The target was the ferrous iron transporter FeoA-like domain-containing protein from bacteria.

Target sequence: MMLSPAENNLCTRCDRPSSLECVLTPLYQAESGKKFKVACVQGERGLCARIAALGIHPGVEMHLLCRGCVRVNGGVLSLGKDISDKIFVIPSA

Starting minibinder sequence: SNEFEALDPELQRRLRERFPEIGEAEKAPNGLSMTLTDKDDNVFIFWDVPLEQLQAFLRKMLNQ

In silico complex, binder last:
Amino acid sequence: MMLSPAENNLCTRCDRPSSLECVLTPLYQAESGKKFKVACVQGERGLCARIAALGIHPGVEMHLLCRGCVRVNGGVLSLGKDISDKIFVIPSA
Amino acid sequence: SNEFEALDPELQRRLRERFPEIGEAEKAPNGLSMTLTDKDDNVFIFWDVPLEQLQAFLRKMLNQ
Repeated sequence: MMLSPAENNLCTRCDRPSSLECVLTPLYQAESGKKFKVACVQGERGLCARIAALGIHPGVEMHLLCRGCVRVNGGVLSLGKDISDKIFVIPSA
Repeated sequence: SNEFEALDPELQRRLRERFPEIGEAEKAPNGLSMTLTDKDDNVFIFWDVPLEQLQAFLRKMLNQ
């Protein structure tokens, strides 16, 4: 399947490693209403420490309720764009 | 052992050029965990990322 000009709304399975989009997605751009696993955190050391202090750790599952709003570790957090752009996720089930 | 060597050799070379600090890469149940720190002290912490997805992300990052 060639790359679609649309934002890959018709996601294919990750059994096609080439240009297809089993890629880490910034949380800010992730689809609301879905569950995700945290795959990568990027930032200066102070920011990374702040994200960890929010309970966002390796392998943590998040339920993206809406843009900037996640359920994680039994609580709901409001995350600004500055933090949400630094958290990269993979779909959970 | 150092699981960094599971990455594509060209990618390994470019990462070493870009990142003066590469933490020890570790095998995890579903992929690789590793930490990269660039010369501007930006840190990338990857957790149990499948090899293909990790490489795709790293290639994209290096092309910026």

All structures and binding effects described here were predicted by computation, and none was measured.

In the model, changing F to I at position 57 rendered the binder less sticky toward the target. F57, in the binder's second helix, had rested against the target's L24 and F88, whereas the mutant could not be placed on the target with confidence. A broad aromatic ring probably covered this hydrophobic patch better than a shorter, branched side chain. The starting sequence remained the working design.

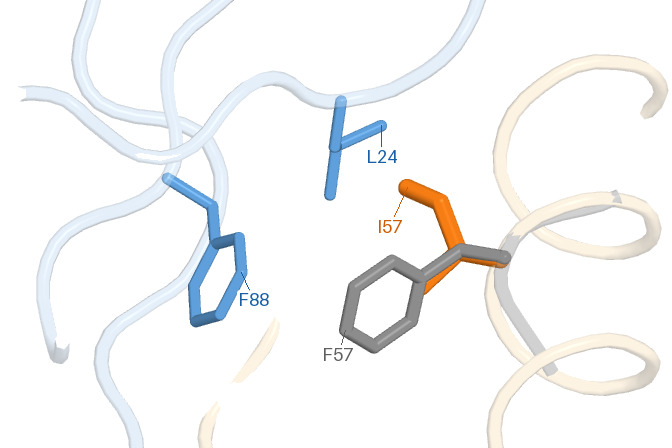
F to I at position 57 near target L24 and F88, with the mutant overlaid on the earlier pose, the old side chain gray, the new one orange and target residues blue. Dashes in these pictures mark polar contacts in a single prediction; the discussion ignores those that don't recur across predictions.

Mutating D to W at position 48 was predicted to impair binding severely. D48, on the binder's second strand, had formed a salt bridge with the target's K37. Tryptophan removed the negative charge and added a bulky ring, and no reliable pose emerged. Either change could have done the damage, and D48 stayed.

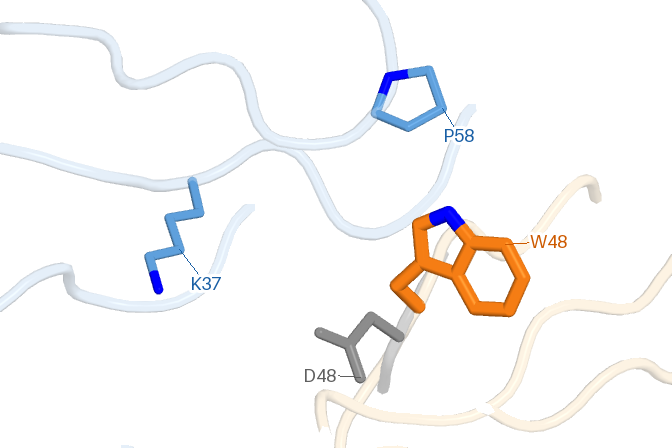
D to W at position 48, with target K37 and P58.

The mutant with F to W at position 44 behaved as an improved binder in the prediction. Both rings lay against the target's Q42 from the second strand, while the binder's Q53 lost its packing on target C22. No new partner explained the gain, although the larger indole may have covered the same surface more fully. This mutant became the working design.

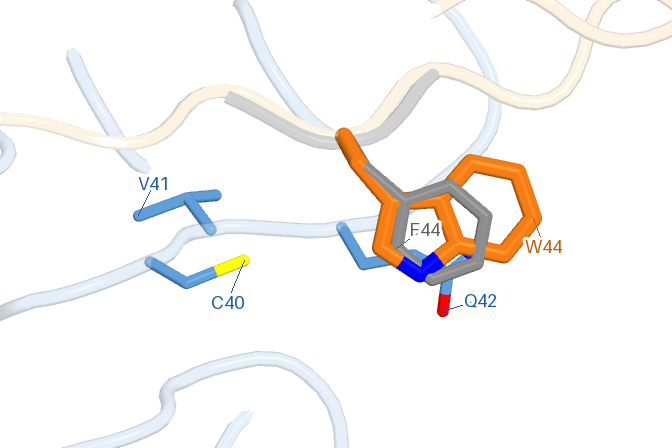
F to W at position 44, with target C40, V41 and Q42.

The effect of combining D to S at position 8, Q to I at position 53 and K to R at position 60 was predicted to be stronger binding. Loop position 8 made no lasting contact with the target in either form. In the second helix, Q53 had only grazed target L24, whereas I53 packed against target L20 and V23, nonpolar partners well suited to it. K60 had found no stable partner, but R60 lay against target C14 and E21, and the binder's A56 also settled onto target L20. The helix thus appeared better seated, though no single mutation could be credited. All three were carried forward.

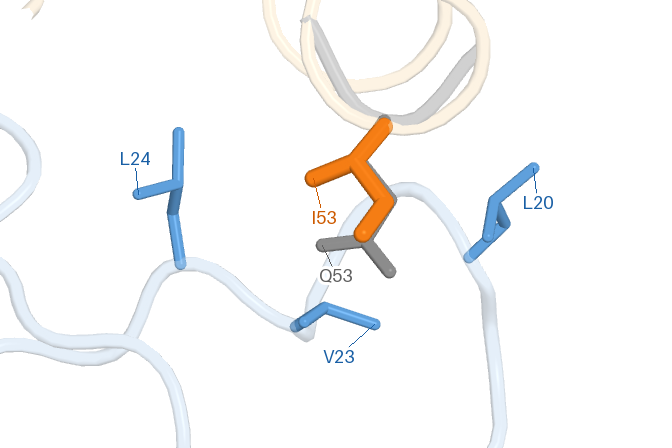
Q to I at position 53, with target L20, V23 and L24 and the old binder overlaid on the new pose.

When W to A at position 47 was introduced, the model showed tighter binding. W47, on the second strand, had touched the target's V38, V41, H57 and P58. Alanine retained only P58 among these, but preserved the backbone hydrogen bond to target A39, and the binder's V49 gained contact with target L24. Removing the large ring may have let the strand settle more comfortably, a reminder that a side chain with many neighbors can still be a poor fit. A47 joined the working design.

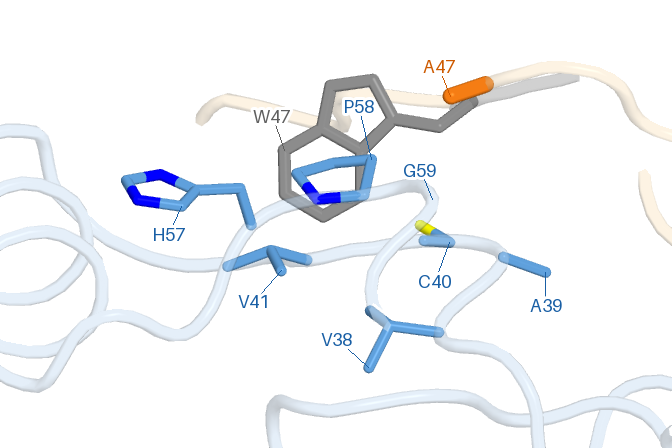
W to A at position 47, with target V38, A39, C40, V41, H57, P58 and G59.

Changing W to Y at position 44 sharply lowered predicted affinity. Tyrosine touched target C40 and Q42, just as tryptophan did in the working design. Farther away, the binder's I53 picked up target C22, but V49 lost target L24 and A56 lost target L20 and E21. Since phenylalanine had also done less well here, the larger indole seemed to matter, perhaps by setting how the whole binder sat. W44 was kept.

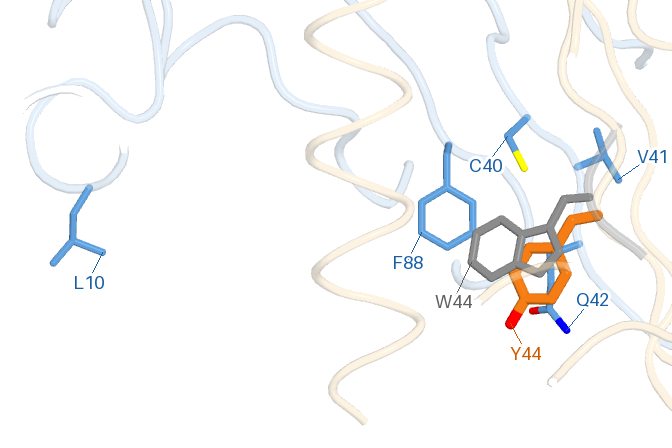
W to Y at position 44, with target L10, C40, V41, Q42 and F88.

As modelled, F to Y at position 46 made the binder far less sticky. Either ring reached from the second strand to the target's L24 and C40, so the contacts alone did not account for the drop. The added hydroxyl may have been costly to bury in nonpolar surroundings without a hydrogen-bond partner. The working design retained F46.

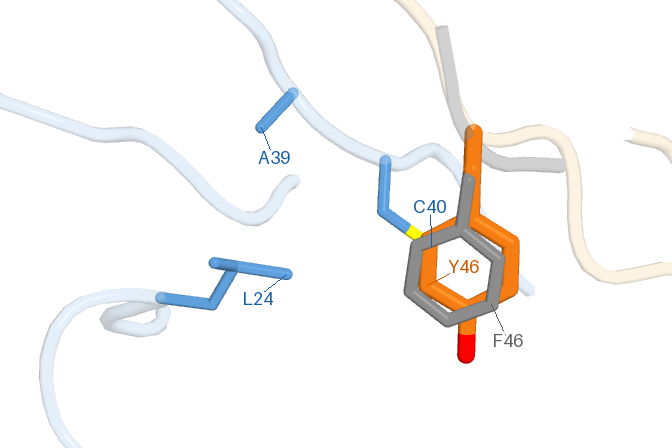
F to Y at position 46, with target L24, A39 and C40.

Together, W to L at position 44, A to Q at position 47 and I to V at position 53 were expected to weaken binding a great deal. L44 still touched target C40 and Q42. Q47 kept the backbone bond to target A39 and the contact with P58 while adding G59, and V53 added target C22 to V23 and L24. However, the binder's A56 came away from target L20 and E21, and R60 also left that glutamate. Losing the indole and enlarging position 47 were both plausible causes, but their effects could not be separated. None of the mutations was adopted.

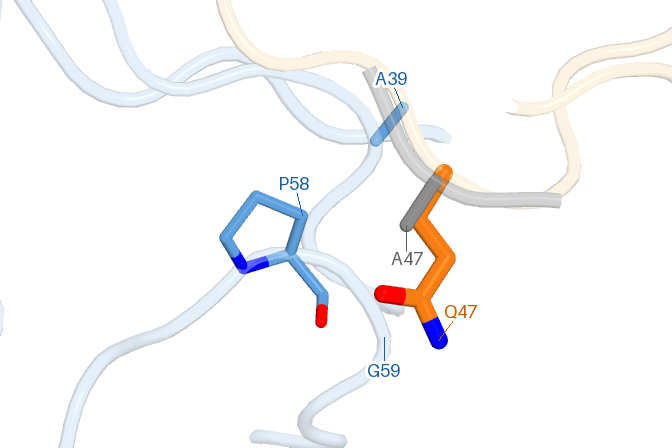
A to Q at position 47, with target A39, P58 and G59.

The mutant carrying E to R at position 21 was computed to bind about as well as the working design. The binder's E21, in a loop, had formed a salt bridge with target R45, and arginine put a like charge there instead. Meanwhile, the binder's R60 gained a hydrogen bond to the backbone of the target's own E21. Either that bond compensated or the salt bridge had contributed little. The working design kept its glutamate.

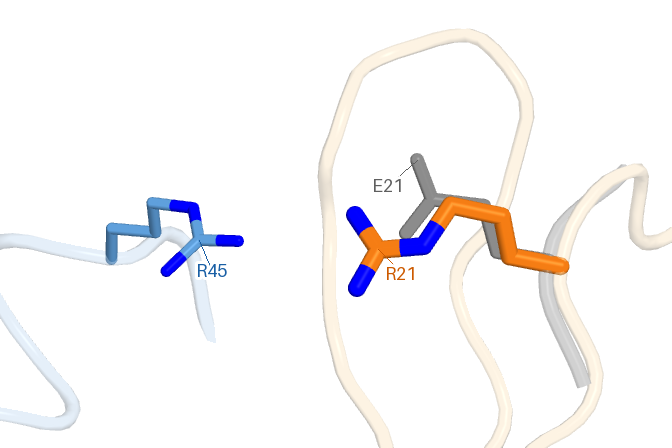
E to R at binder position 21, with target R45.

The expected effect of D to E at position 41, A to V at position 47 and P to A at position 50 was much weaker binding in the model. On the second strand, D41 had packed and formed a salt bridge with target R45, and A47 had met target A39 and P58. P50, in the following loop, had only brushed target I90. The mutant yielded no trustworthy pose, leaving it unclear whether the longer acid, the branched valine or the more flexible loop was responsible. The set was discarded.

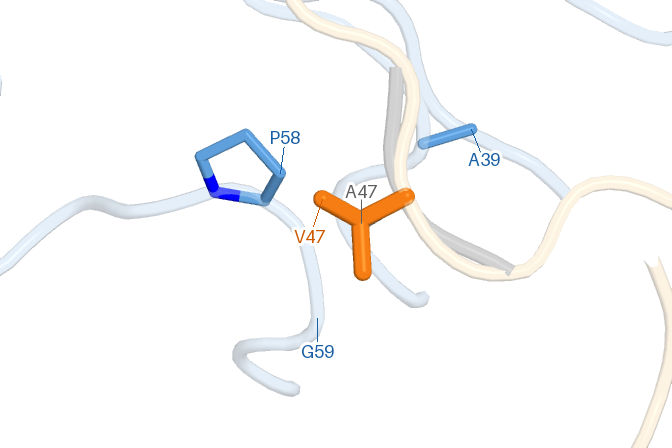
A to V at position 47, with target A39, P58 and G59 and the mutant overlaid on the earlier pose.

Introducing P to R at position 50 gave looser binding in the calculation. Arginine gave up proline's faint touch on target I90 and found no steady replacement. The binder's A56 also lost target L20 and E21, and R60 lost target E21. Proline restricts the backbone, so its value may have lain in positioning the helix that followed. P50 remained.

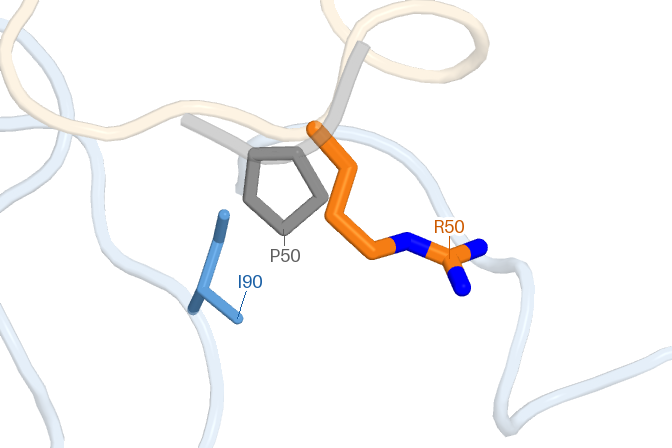
P to R at position 50, with target I90.

Replacing A with L at position 56 reduced the computed affinity. Alanine had sat against target L20 and E21, but leucine merely skimmed target V23, and the binder's R60 lost target E21. The helix apparently approached too closely here to accommodate a larger side chain, so A56 was retained.

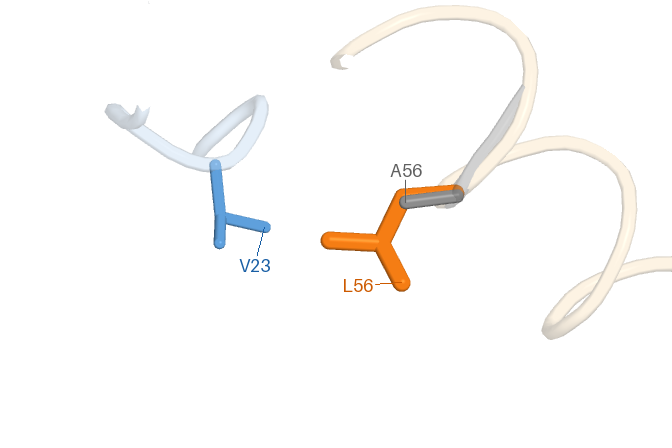
A to L at position 56, with target V23 and the old binder overlaid on the new pose.

In the prediction, F to L at position 46 left the binder less sticky. Leucine kept target C40 but no longer reached L24. Although the binder's F57 gained target C40, V49 lost target L24 and A56 lost target L20 and E21. Taken with the tyrosine result, this suggested a site needing both the reach and the nonpolar character of phenylalanine, which stayed.

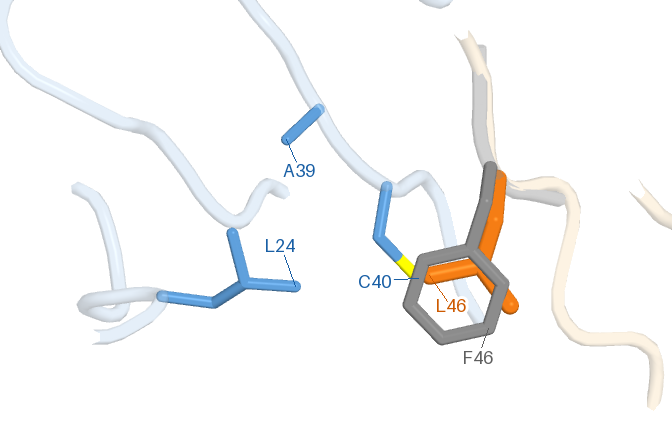
F to L at position 46, with target L24, A39 and C40.

Mutating I to T at position 45 made little difference to predicted binding. Both residues hydrogen-bonded through the backbone to target V41 and packed on target P58. The binder's V49, I53 and A56 lost target L24, V23 and L20 respectively, without an evident penalty. Threonine is branched like isoleucine and suits a strand, which may have been enough here. With no gain, I45 was kept.

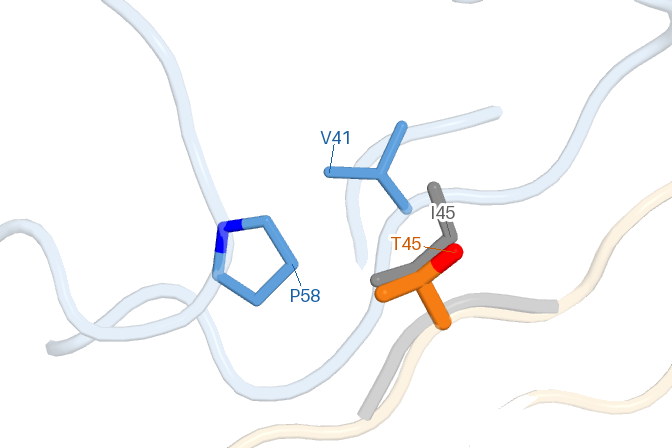
I to T at position 45, with target V41 and P58.

With D to Q at position 48, the mutant behaved as a compromised binder in the model. The salt bridge to target K37 gave way to a hydrogen bond involving the backbone, and the binder's F46 and V49 both lost target L24. Neutral glutamine and tryptophan had now each fallen short, pointing to the negative charge as the useful feature. D48 stayed in place.

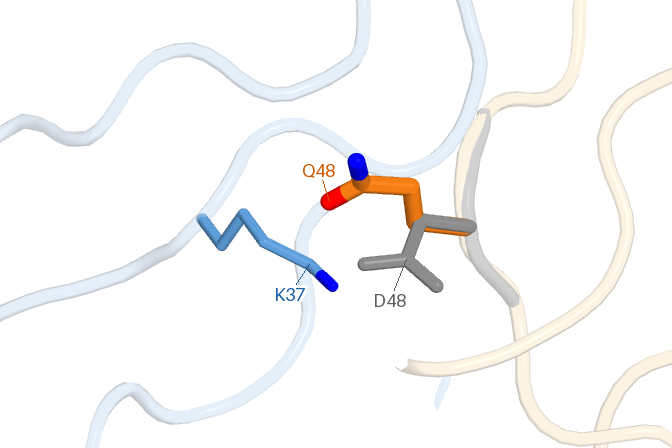
D to Q at position 48, with target K37 and the old binder overlaid on the new pose.

The result of A to L at position 47 was predicted to be far weaker binding. Leucine preserved the backbone bond to target A39 and the packing on P58. The binder's I53 gained target C22, but V49 lost target L24 and A56 lost target L20 and E21. As with the original tryptophan, extra bulk may have kept the binder from seating well. The working design kept A47.

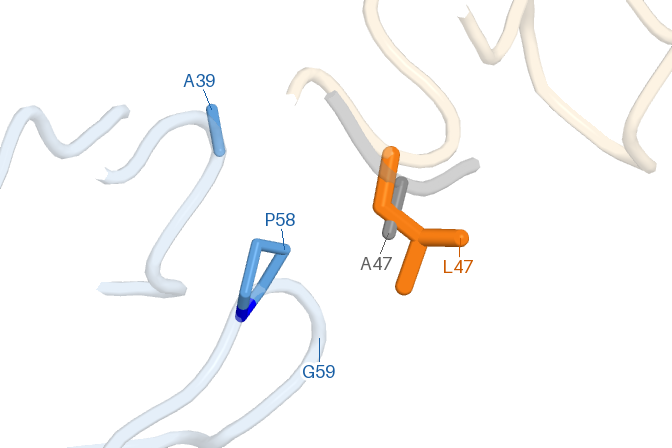
A to L at position 47, with target A39, P58 and G59.

When N to L at position 42 was introduced, predicted binding became much looser. N42, on the second strand, had lightly touched target Q42, G43 and E44. Leucine packed on G43 and E44, while the binder's V49 lost target L24. A greasy side chain was perhaps ill suited to this polar spot, or asparagine had helped shape the binder's backbone. N42 was retained.

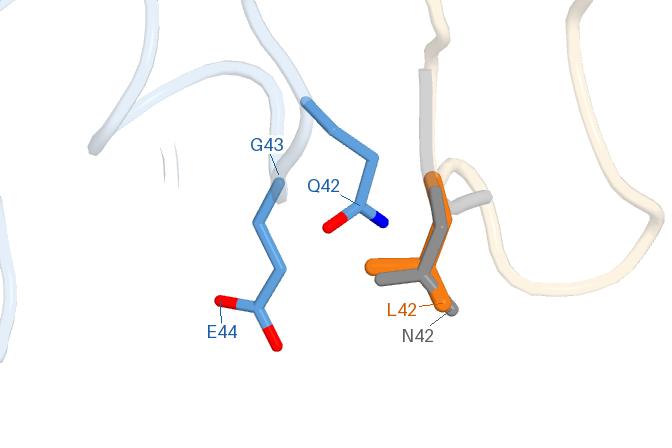
N to L at position 42, with target Q42, G43 and E44.

Combining N to E at position 42, M to I at position 61 and Q to N at position 64 left predicted affinity essentially unchanged. E42 hydrogen-bonded to target Q42 and packed on G43 and E44, though it brought like charges together at E44. Helix position 61 had no stable target contact before or after, and the shorter N64 lost the terminal glutamine's contact with target L10. The binder's V43 gained target C48, while F46 and V49 lost target L24. Gains and losses may have cancelled, and the working design stood.

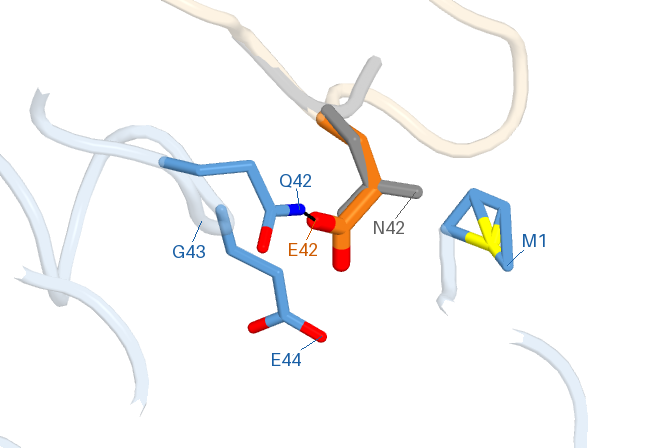
N to E at position 42, with target M1, Q42, G43 and E44.

The best design overall carried D to S at position 8, F to W at position 44, W to A at position 47, Q to I at position 53 and K to R at position 60. It was predicted to bind far better than the starting binder, with a confidently modelled interface.

Final sequence: SNEFEALSPELQRRLRERFPEIGEAEKAPNGLSMTLTDKDDNVWIFADVPLEILQAFLRRMLNQ

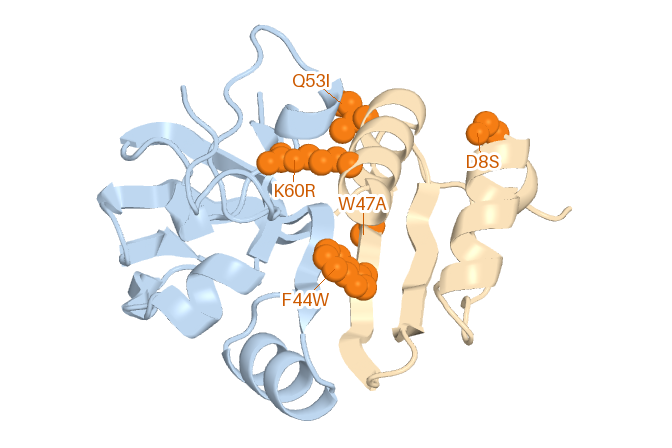
The final complex, with the target pale blue, the binder pale orange and the side chains that differ from the start shown as orange spheres.

For this target, the predictions favored a binder strand paired with the target's backbone, joining binder V43, I45 and A47 to target G43, V41 and A39. Along that strand they preferred a large indole at position 44 against target C40 and Q42, phenylalanine at 46 against target L24 and C40, and a small alanine at 47 beside target P58. An acid at 48 suited target K37. The binder's D41 paired with target R45 but was never tested alone, while position 45 tolerated threonine and position 21 tolerated charge reversal.

Beyond the strand, the predictions favored proline at 50 and a nonpolar face of binder V49, I53, A56 and F57 over target L20, V23, L24 and F88. R60 lay beside target L10 and E21, although its benefit, like that of I53, was seen only in combination. The changes to avoid were added bulk at 47 or 56, tyrosine or smaller side chains at 44 or 46, loss of the ring at 57 or the charge at 48, arginine at 50 and leucine at 42.